# Tuning a nanobody against an ArsR/SmtB family regulator

The target is an actinomycete transcription factor of the ArsR/SmtB metalloregulator family. The site lies in its C-terminal half, where a short strand is surrounded by loops rich in proline, glycine and basic residues.

Target sequence: MTTDNVTTVLAEFARVAKAMANPVRLHLLDLLSQAERNVEDLATAAGVPIGNTSAQLKVLRDAGLVCSRRDGTRIYYRLAGDDVASLYASLRQVTRRRSPEQESPRVVPLRAAASDATITREELLRRRGDGRTLLIDVRPAVEYVAAHIPGAVSIPVEDLRTRVEELPVGAEIVVYCRSSHCLLAREALWLLKSHGRCGRRLEEGMLEWRLQRLPLASGRPKPRRQLPVTPVREREHTAVRGA

The binder is a 126-residue nanobody, and each chain is numbered sequentially.

Starting sequence: DVQLVESGGGLVQAGGSLRLSCAASGFTFSSNAMYWGRQAPGKGREWVSGIDADGDETAYASSVKGRFTISRDNAKNTLYLQMNNLKPEDTALYYCVKPKRQQTNLYFPKPGDNYWGQGTQVTVSS

Computed backbone of the complex, before any changes:
């Protein structure tokens, strides 16, 4: 009987699972699912001192969940692969399904819950290129530069309040962020509503978009500008677009 | 009339490289996002890559990201696809694609809303 062989295999699984069993390390995986980052940026984004951040990254690296590379004097980290991203996404889904606390007022502010309206990925894909849908990425700009849904405009949540008036009046606004149930997108919907605009959030975010192997864009946000929709020229009342 | 003429396909060993070109005419090339699509034998068409009108934003299918590079030369009205580290599963007819409506920003259009070229065959032997 090979009970010792089975226990050895399970000990390896346990080692990987233990590397994930920490809120700071899960936060680092969440950030790295969005963009490759150096240690200083991760520490700032996670709200954790650089020394502790480095220690937590070492735990993740030793478990094979993240990789690093040197670029000059900086060391950048990334997820070791899409399988790690998938594992993290599954953990989020399992937890949300079995934890009513995730939708409680202690976690989701009432303003964000009251303004929540969604659109599916499938419906968004059917609407792309229709000249009416404005897709807004509300993540930090560094995450947008690394990868974003093609055609998305970068307006981080912290900038949205001052930039709402730049949004075309007739546009159907769709926002998205890091993953399903990301609070940034719910907050963005509240900000839009408080300025007289309506919008919907994509049910999923960049994590799920990437895992569905859909096309990814990258690159800097366009300089300070409202995103052109395909012009439906100034409309006369009697003019109707031909099919 | 819109014309999209692809070239640069051929037979190549796995691990090899090819560079595809698309000569475009009949529209304002520099005002349009442009795309590459492909169709493998017995399969439907799939998107490969896209580039916005000024070349600032690019997008790739996950299966080719890191191996393929889209670019454009607006002075020559030409779209390019550099394909490196080719694999047998990259074997397909490759199409240059322009949305029917003028679009400067990068969107992957709905299937029926595009002009497609005749395609150039890429065959990757193992």
């Amino acid at each position: 009987m090979t009970t010792d062989n089975v226990t050895t295999v399970l000990a390896e699984f346990a080692r990987v699972a233990k590397a994930m069993a920490n809120p700071v390390r899960l936060h680092l995986l969440d950030l790295l699912s969005q963009a490759e980052r150096n240690v200083e940026d991760l520490a700032t984004a996670a709200g954790v001192p650089i020394g502790n951040t480095s220690a937590q990254l070492k735990v993740l690296r030793d478990a094979g969940l993240v990789c690093s590379r040197r670029d000059g004097t900086r060391i950048y980290y990334r997820l070791a692969g899409d399988d790690v991203a998938s594992l993290y996404a599954s953990l989020r889904q399992v937890t949300r399904r079995r934890s009513p606390e995730q939708e409680s007022p202690r976690v989701v502010p009432l303003r964000a819950a009251a303004s929540d309206a969604t659109i599916t990925r499938e419906e968004l894909l059917r609407r792309r290129g229709d000249g009416r849908t404005l897709l807004i990425d509300v993540r930090p700009a560094v995450e947008y530069v690394a990868a974003h849904i093609p055609g998305a405009v970068s307006i981080p949540v912290e900038d949205l309040r001052t930039r709402v008036e730049e949004l075309p009046v007739g546009a159907e606004i769709v926002v998205y962020c890091r993953s399903s149930h990301c609070l940034l997108a719910r907050e963005a919907l509240w900000l839009l509503k408080s300025h007289g605009r309506c919008g919907r959030r994509l049910e999923e975010g960049m994590l799920e978009w990437r895992l569905q192997r859909l096309p990814l864009a990258s690159g800097r946000p366009k300089p300070r500008r409202q995103l052109p929709v395909t012009p439906v020229r100034e409309r006369e009342h009697t003019a109707v677009r031909g099919a | 009339d819109v014309q999209l003429v692809e070239s640069g396909g051929g037979l190549v060993q796995a691990g090899g490289s090819l560079r595809l070109s698309c000569a475009a005419s009949g529209f304002t090339f520099s005002s349009n996002a442009m795309y590459w699509g492909r169709q493998a034998p017995g399969k439907g068409r799939e998107w490969v890559s896209g580039i916005d009108a000024d070349g600032d934003e690019t997008a790739y299918a996950s299966s080719v990201k890191g191996r393929f590079t889209i670019s454009r030369d607006n002075a020559k009205n030409t779209l390019y696809l550099q394909m490196n580290n080719l694999k047998p599963e990259d074997t397909a007819l490759y199409y240059c694609v322009k949305p029917k409506r003028q679009q400067t920003n990068l969107y992957f259009p709905k299937p029926g809303d595009n002009y497609w070229g005749q395609g150039t065959q890429v065959t990757v032997s193992s």

Initially, binder Thr58 in CDR2 and framework Tyr60 form backbone hydrogen bonds with target Ser218 and Leu216, while CDR3 lies against target Pro150 and Gly151. All structures and effects are computed, by comparing predicted interfaces, and none is measured. Each variant is compared with the baseline, the best design so far.

## Phe108 to Val

With Phe108 changed to Val in CDR3, affinity will probably decrease. The binder's phenyl ring rests on target Pro150 and Pro215, whereas the Val variant cannot be placed reliably. Aromatic rings stack well on proline, which a short, branched side chain probably cannot imitate. Phe108 stays.

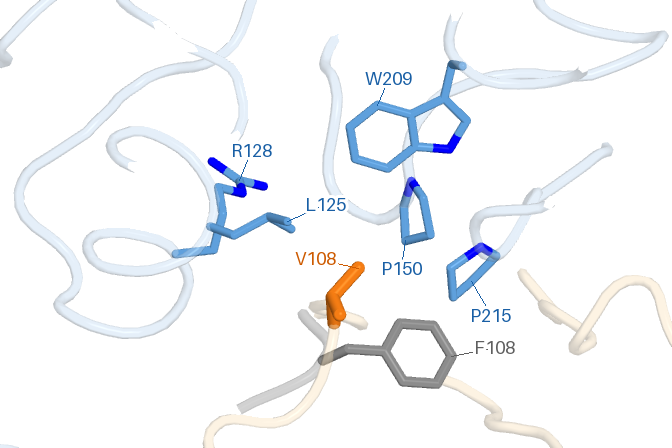
Phe108 to Val near target Pro150, Trp209 and Pro215, with the old side chain gray, the new one orange and target residues blue. Dashes in these pictures mark polar contacts in a single prediction; a bond that most other predictions lack is treated as absent in the text.

## Arg101 to Lys

Against the baseline, the Arg101 to Lys variant ranks about equally for predicted binding. In CDR3, Arg101 hydrogen-bonds to the backbone of target Gly129 and leans on Asp130, while Lys only grazes target Gly129 and Arg235. The arginine's contacts therefore seem to add little. The baseline is unchanged.

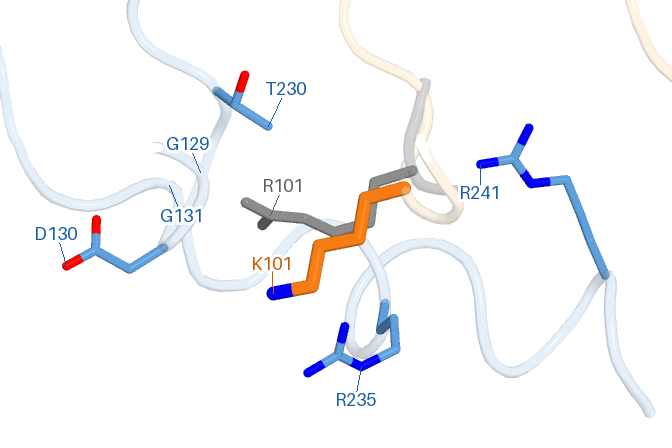
Arg101 to Lys, with target Gly129, Asp130 and Arg235.

## Thr104 to Pro

Following substitution of Thr104 with Pro, the binder is predicted to bind more tightly. Neither residue touches the target consistently, and binder Asp52 loses its salt bridge with target Lys222, so contacts do not explain the gain. Proline restricts the backbone and may hold CDR3 in a useful shape. Pro104 joins the baseline.

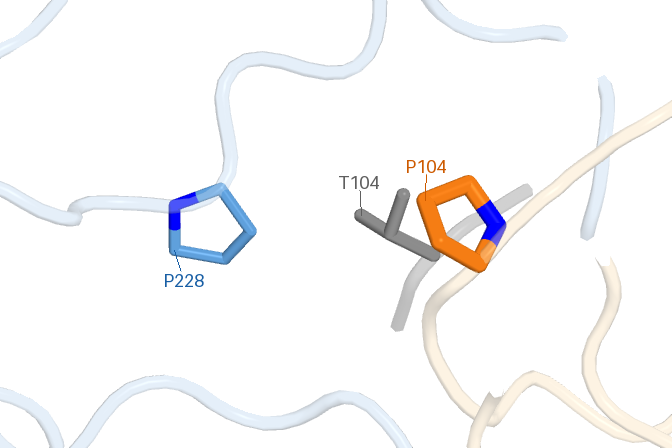
Thr104 to Pro, with target Pro228.

## Asn105 to Thr and Phe108 to Leu

When Asn105 becomes Thr and Phe108 becomes Leu, binding is expected to decrease. CDR3 position 105 trades a marginal contact with target Pro228 for one with Gly151. Leu108 still meets target Pro150 and Pro215, and binder Asp52 regains its salt bridge. Loss of the flat ring is a plausible cause, but the two effects cannot be separated. Neither substitution is kept.

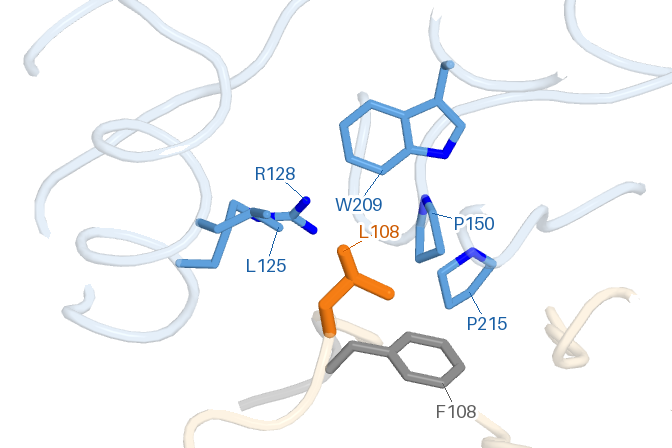
Phe108 to Leu, with target Pro150, Trp209 and Pro215.

## Phe108 to Val again

If Phe108 is changed to Val alongside Pro104, affinity will probably fall. This time Val does sit against target Pro150 and Pro215, suggesting that touching the prolines is less useful than covering them with a ring. The Asp52 salt bridge returns, but binder Lys65 approaches the like-charged target Arg210. Phe108 is retained.

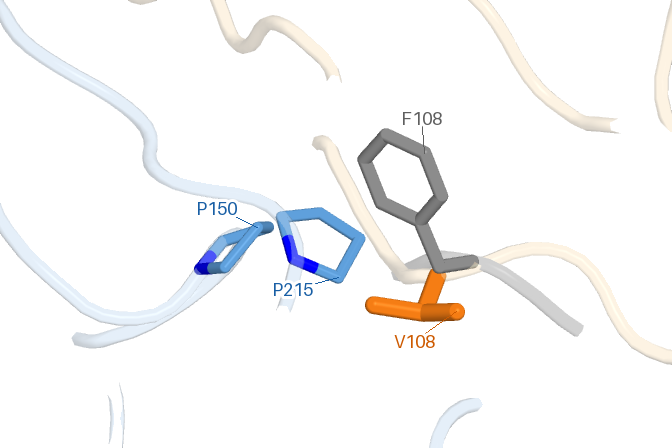
Phe108 to Val, with target Pro150 and Pro215.

## Tyr107 to His

The Tyr107 to His variant ranks below the baseline for predicted binding. In CDR3, Tyr107 lies against target Arg128 and Gly129, and its backbone hydrogen-bonds to Arg128. His merely brushes target Gly129, Pro150 and Gly151. Binder Phe108 and Lys110 pick up contacts with Arg128, apparently too little to compensate for the hold lost at position 107. The variant is set aside.

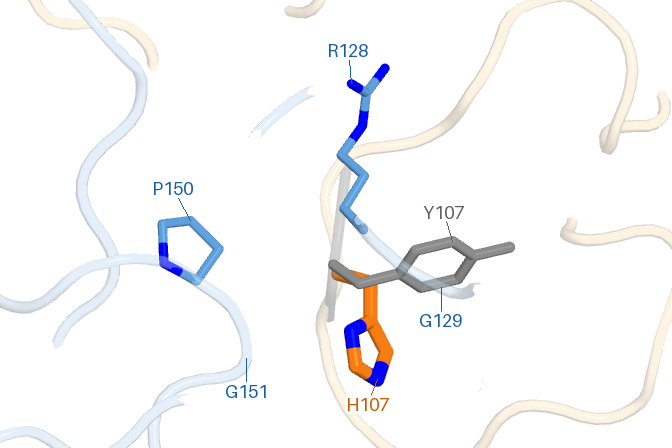
Tyr107 to His, with target Arg128, Gly129, Pro150 and Gly151.

## Asp52 to Phe

After Asp52 is replaced by Phe, the binder is predicted to bind much less tightly. This CDR2 aspartate is now only just in contact with target Lys222, yet the variant has no dependable binding pose. So slight a contact hardly explains the loss, and the bulky ring may instead crowd the binder's own loops. Asp52 stays.

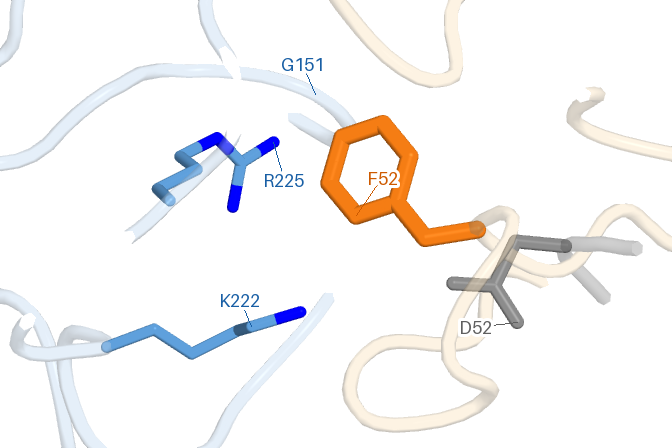
Asp52 to Phe, with target Gly151, Lys222 and Arg225.

## Tyr107 to Glu

With Tyr107 changed to Glu, binding is expected to increase greatly. Where Tyr offered packing and a backbone hydrogen bond, Glu forms a salt bridge with target Arg128, hydrogen-bonds to the Gly129 backbone, and fits against Pro150 and Gly151. The pose shifts, bringing binder Ser62 to the backbone of target Arg213 and binder Lys110 against Gly129. The likely advantage is a negative charge beside the arginine, which neither Tyr nor His supplies. Glu107 enters the baseline.

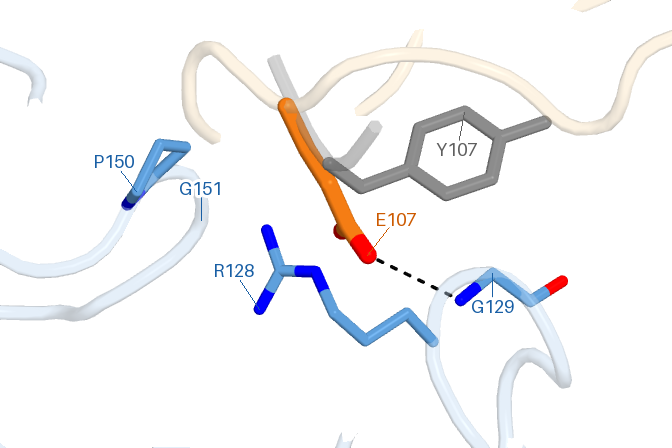
Tyr107 to Glu, with target Arg128, Gly129, Pro150 and Gly151.

## Pro104 to Gln

Should Pro104 become Gln, affinity will probably drop sharply. Pro only skims target Arg225 and Gln makes no lasting contact, a difference too small to explain the result. Proline now outranks both Thr and Gln, which supports a role in shaping CDR3. It is retained.

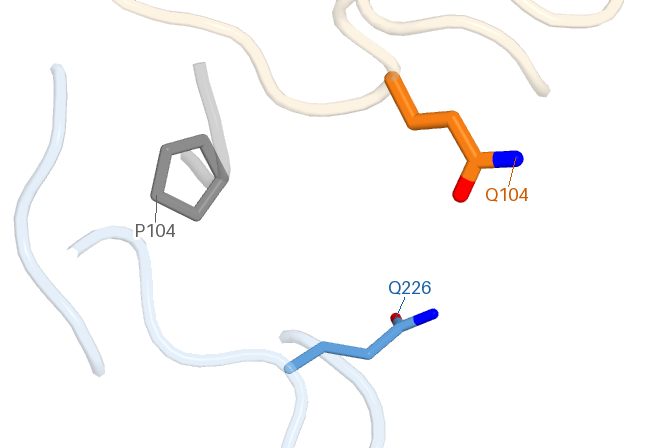
Pro104 to Gln near target Gln226, with the old binder laid onto the new pose.

## Glu57 to Thr

Compared with the baseline, the Glu57 to Thr variant ranks far lower for predicted binding. In CDR2, Glu57 lies against target His148 and hydrogen-bonds to it. Thr makes only glancing contacts with His148 and the stretch from Ala217 to Lys222, and the binder shifts, with its Ala59 meeting target Pro150. Threonine is probably too short to preserve the hydrogen bond. Glu57 stays.

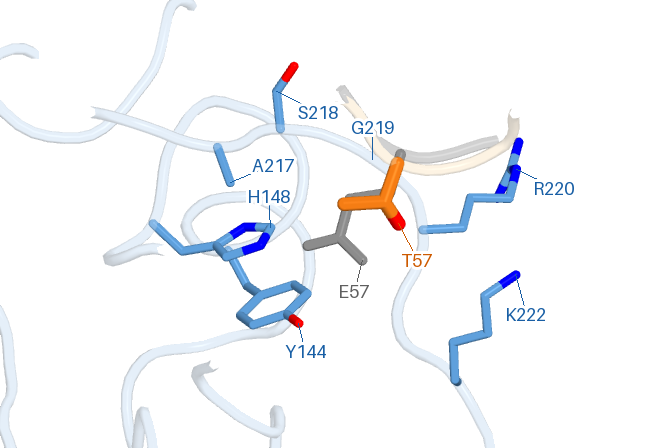
Glu57 to Thr, with target His148, Ala217, Ser218 and Lys222.

## Ala59 to Val and Glu107 to Tyr

Following Ala59 to Val together with Glu107 to Tyr, the binder is predicted to bind far more weakly. No trustworthy pose emerges. In the baseline, CDR2 Ala59 sits against target Ala217, where Val might be too large. However, the reversion also removes the salt bridge with target Arg128 and could account for much of the loss, so Val59 cannot be judged alone. Both substitutions are discarded.

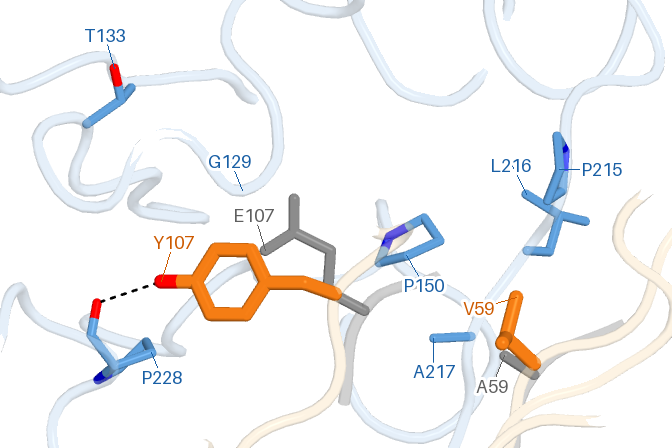
Ala59 to Val and Glu107 to Tyr, with target Gly129, Pro150 and Ala217.

## Asp56 to His

Once Asp56 is changed to His, binding is expected to stay about level. This CDR2 position gives up a salt bridge with target Lys222 and, in a shifted pose, hydrogen-bonds to target Arg220, including through the backbone. One polar attachment seems to offset the other. The baseline keeps Asp56.

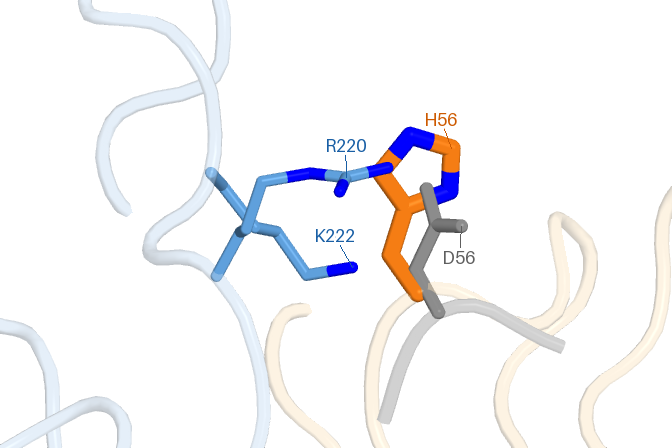
Asp56 to His, with target Arg220 and Lys222.

## Asn105 to Ser and Leu106 to Phe

With Asn105 changed to Ser and Leu106 to Phe, affinity will probably decrease steeply. Binder Asn105 rests on target Gly151, and Leu106 forms a backbone hydrogen bond with it. Both contacts disappear as the pose moves, leaving Ser105 faintly touching target Lys222, Phe106 against Pro150, and binder Asp52 against Lys222. Either substitution could be pulling CDR3 off the glycine. Neither is kept.

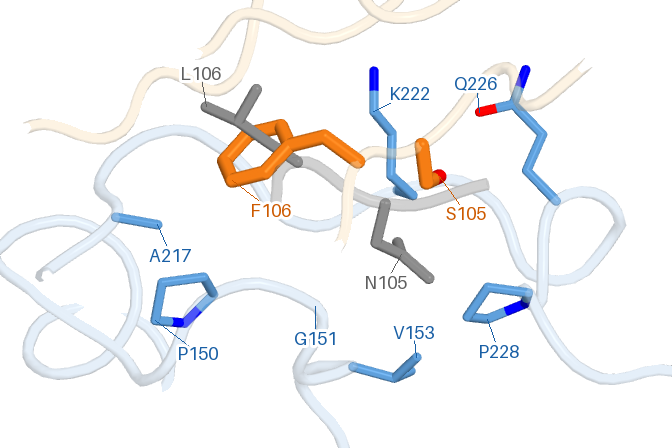
Asn105 to Ser and Leu106 to Phe, with target Pro150, Gly151 and Lys222.

## Arg101 to Glu and Leu106 to Val

The variant combining Arg101 to Glu and Leu106 to Val ranks above the baseline for predicted binding. Binder Arg101 has no stable partner by this stage, whereas Glu forms a salt bridge with target Arg233. Val106 preserves the backbone hydrogen bond with target Gly151. The pose adjusts, and binder Phe108 also reaches target Leu125 and Trp209. Charge pairing and a snugger fit may both help, but neither substitution can be credited alone. Both are carried forward.

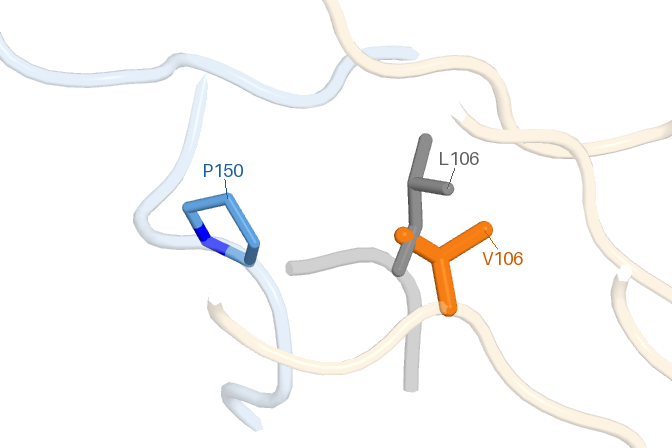
Leu106 to Val, with target Pro150.

## What the target favors

The best design carries Glu101, Pro104, Val106 and Glu107, and is predicted to bind far better than the starting nanobody, with a confidently modelled interface.

Final sequence: DVQLVESGGGLVQAGGSLRLSCAASGFTFSSNAMYWGRQAPGKGREWVSGIDADGDETAYASSVKGRFTISRDNAKNTLYLQMNNLKPEDTALYYCVKPKEQQPNVEFPKPGDNYWGQGTQVTVSS

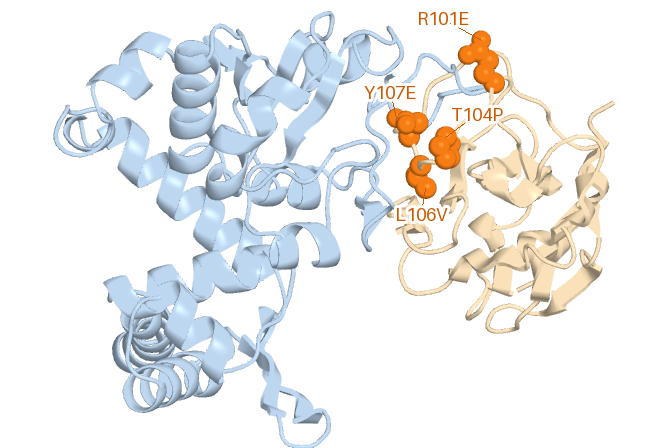
The final complex, with the target pale blue, the binder pale orange and side chains that differ from the start as orange spheres.

The predictions favor a binder that combines backbone pairing, an aromatic anchor and well-placed acids. Binder Thr58 and Tyr60 pair with the target strand at Ser218 and Leu216, and the backbone of position 106 bonds to target Gly151, with either Leu or Val. Position 108 prefers Phe, which covers target Pro150 and Pro215 and extends to Leu125, Arg128 and Trp209.

Glutamate is favored at binder position 107, facing target Arg128, and at 57, reaching target His148. Glu101 pairs with target Arg233, although its benefit is seen only together with Val106. Proline suits position 104, probably by shaping the loop, while position 56 accepts Asp or His.

The predictions argue against smaller aliphatic residues at 108, Tyr or His at 107, Thr at 57, a bulky ring at 52, replacing Pro104, and changes that lift CDR3 away from target Gly151.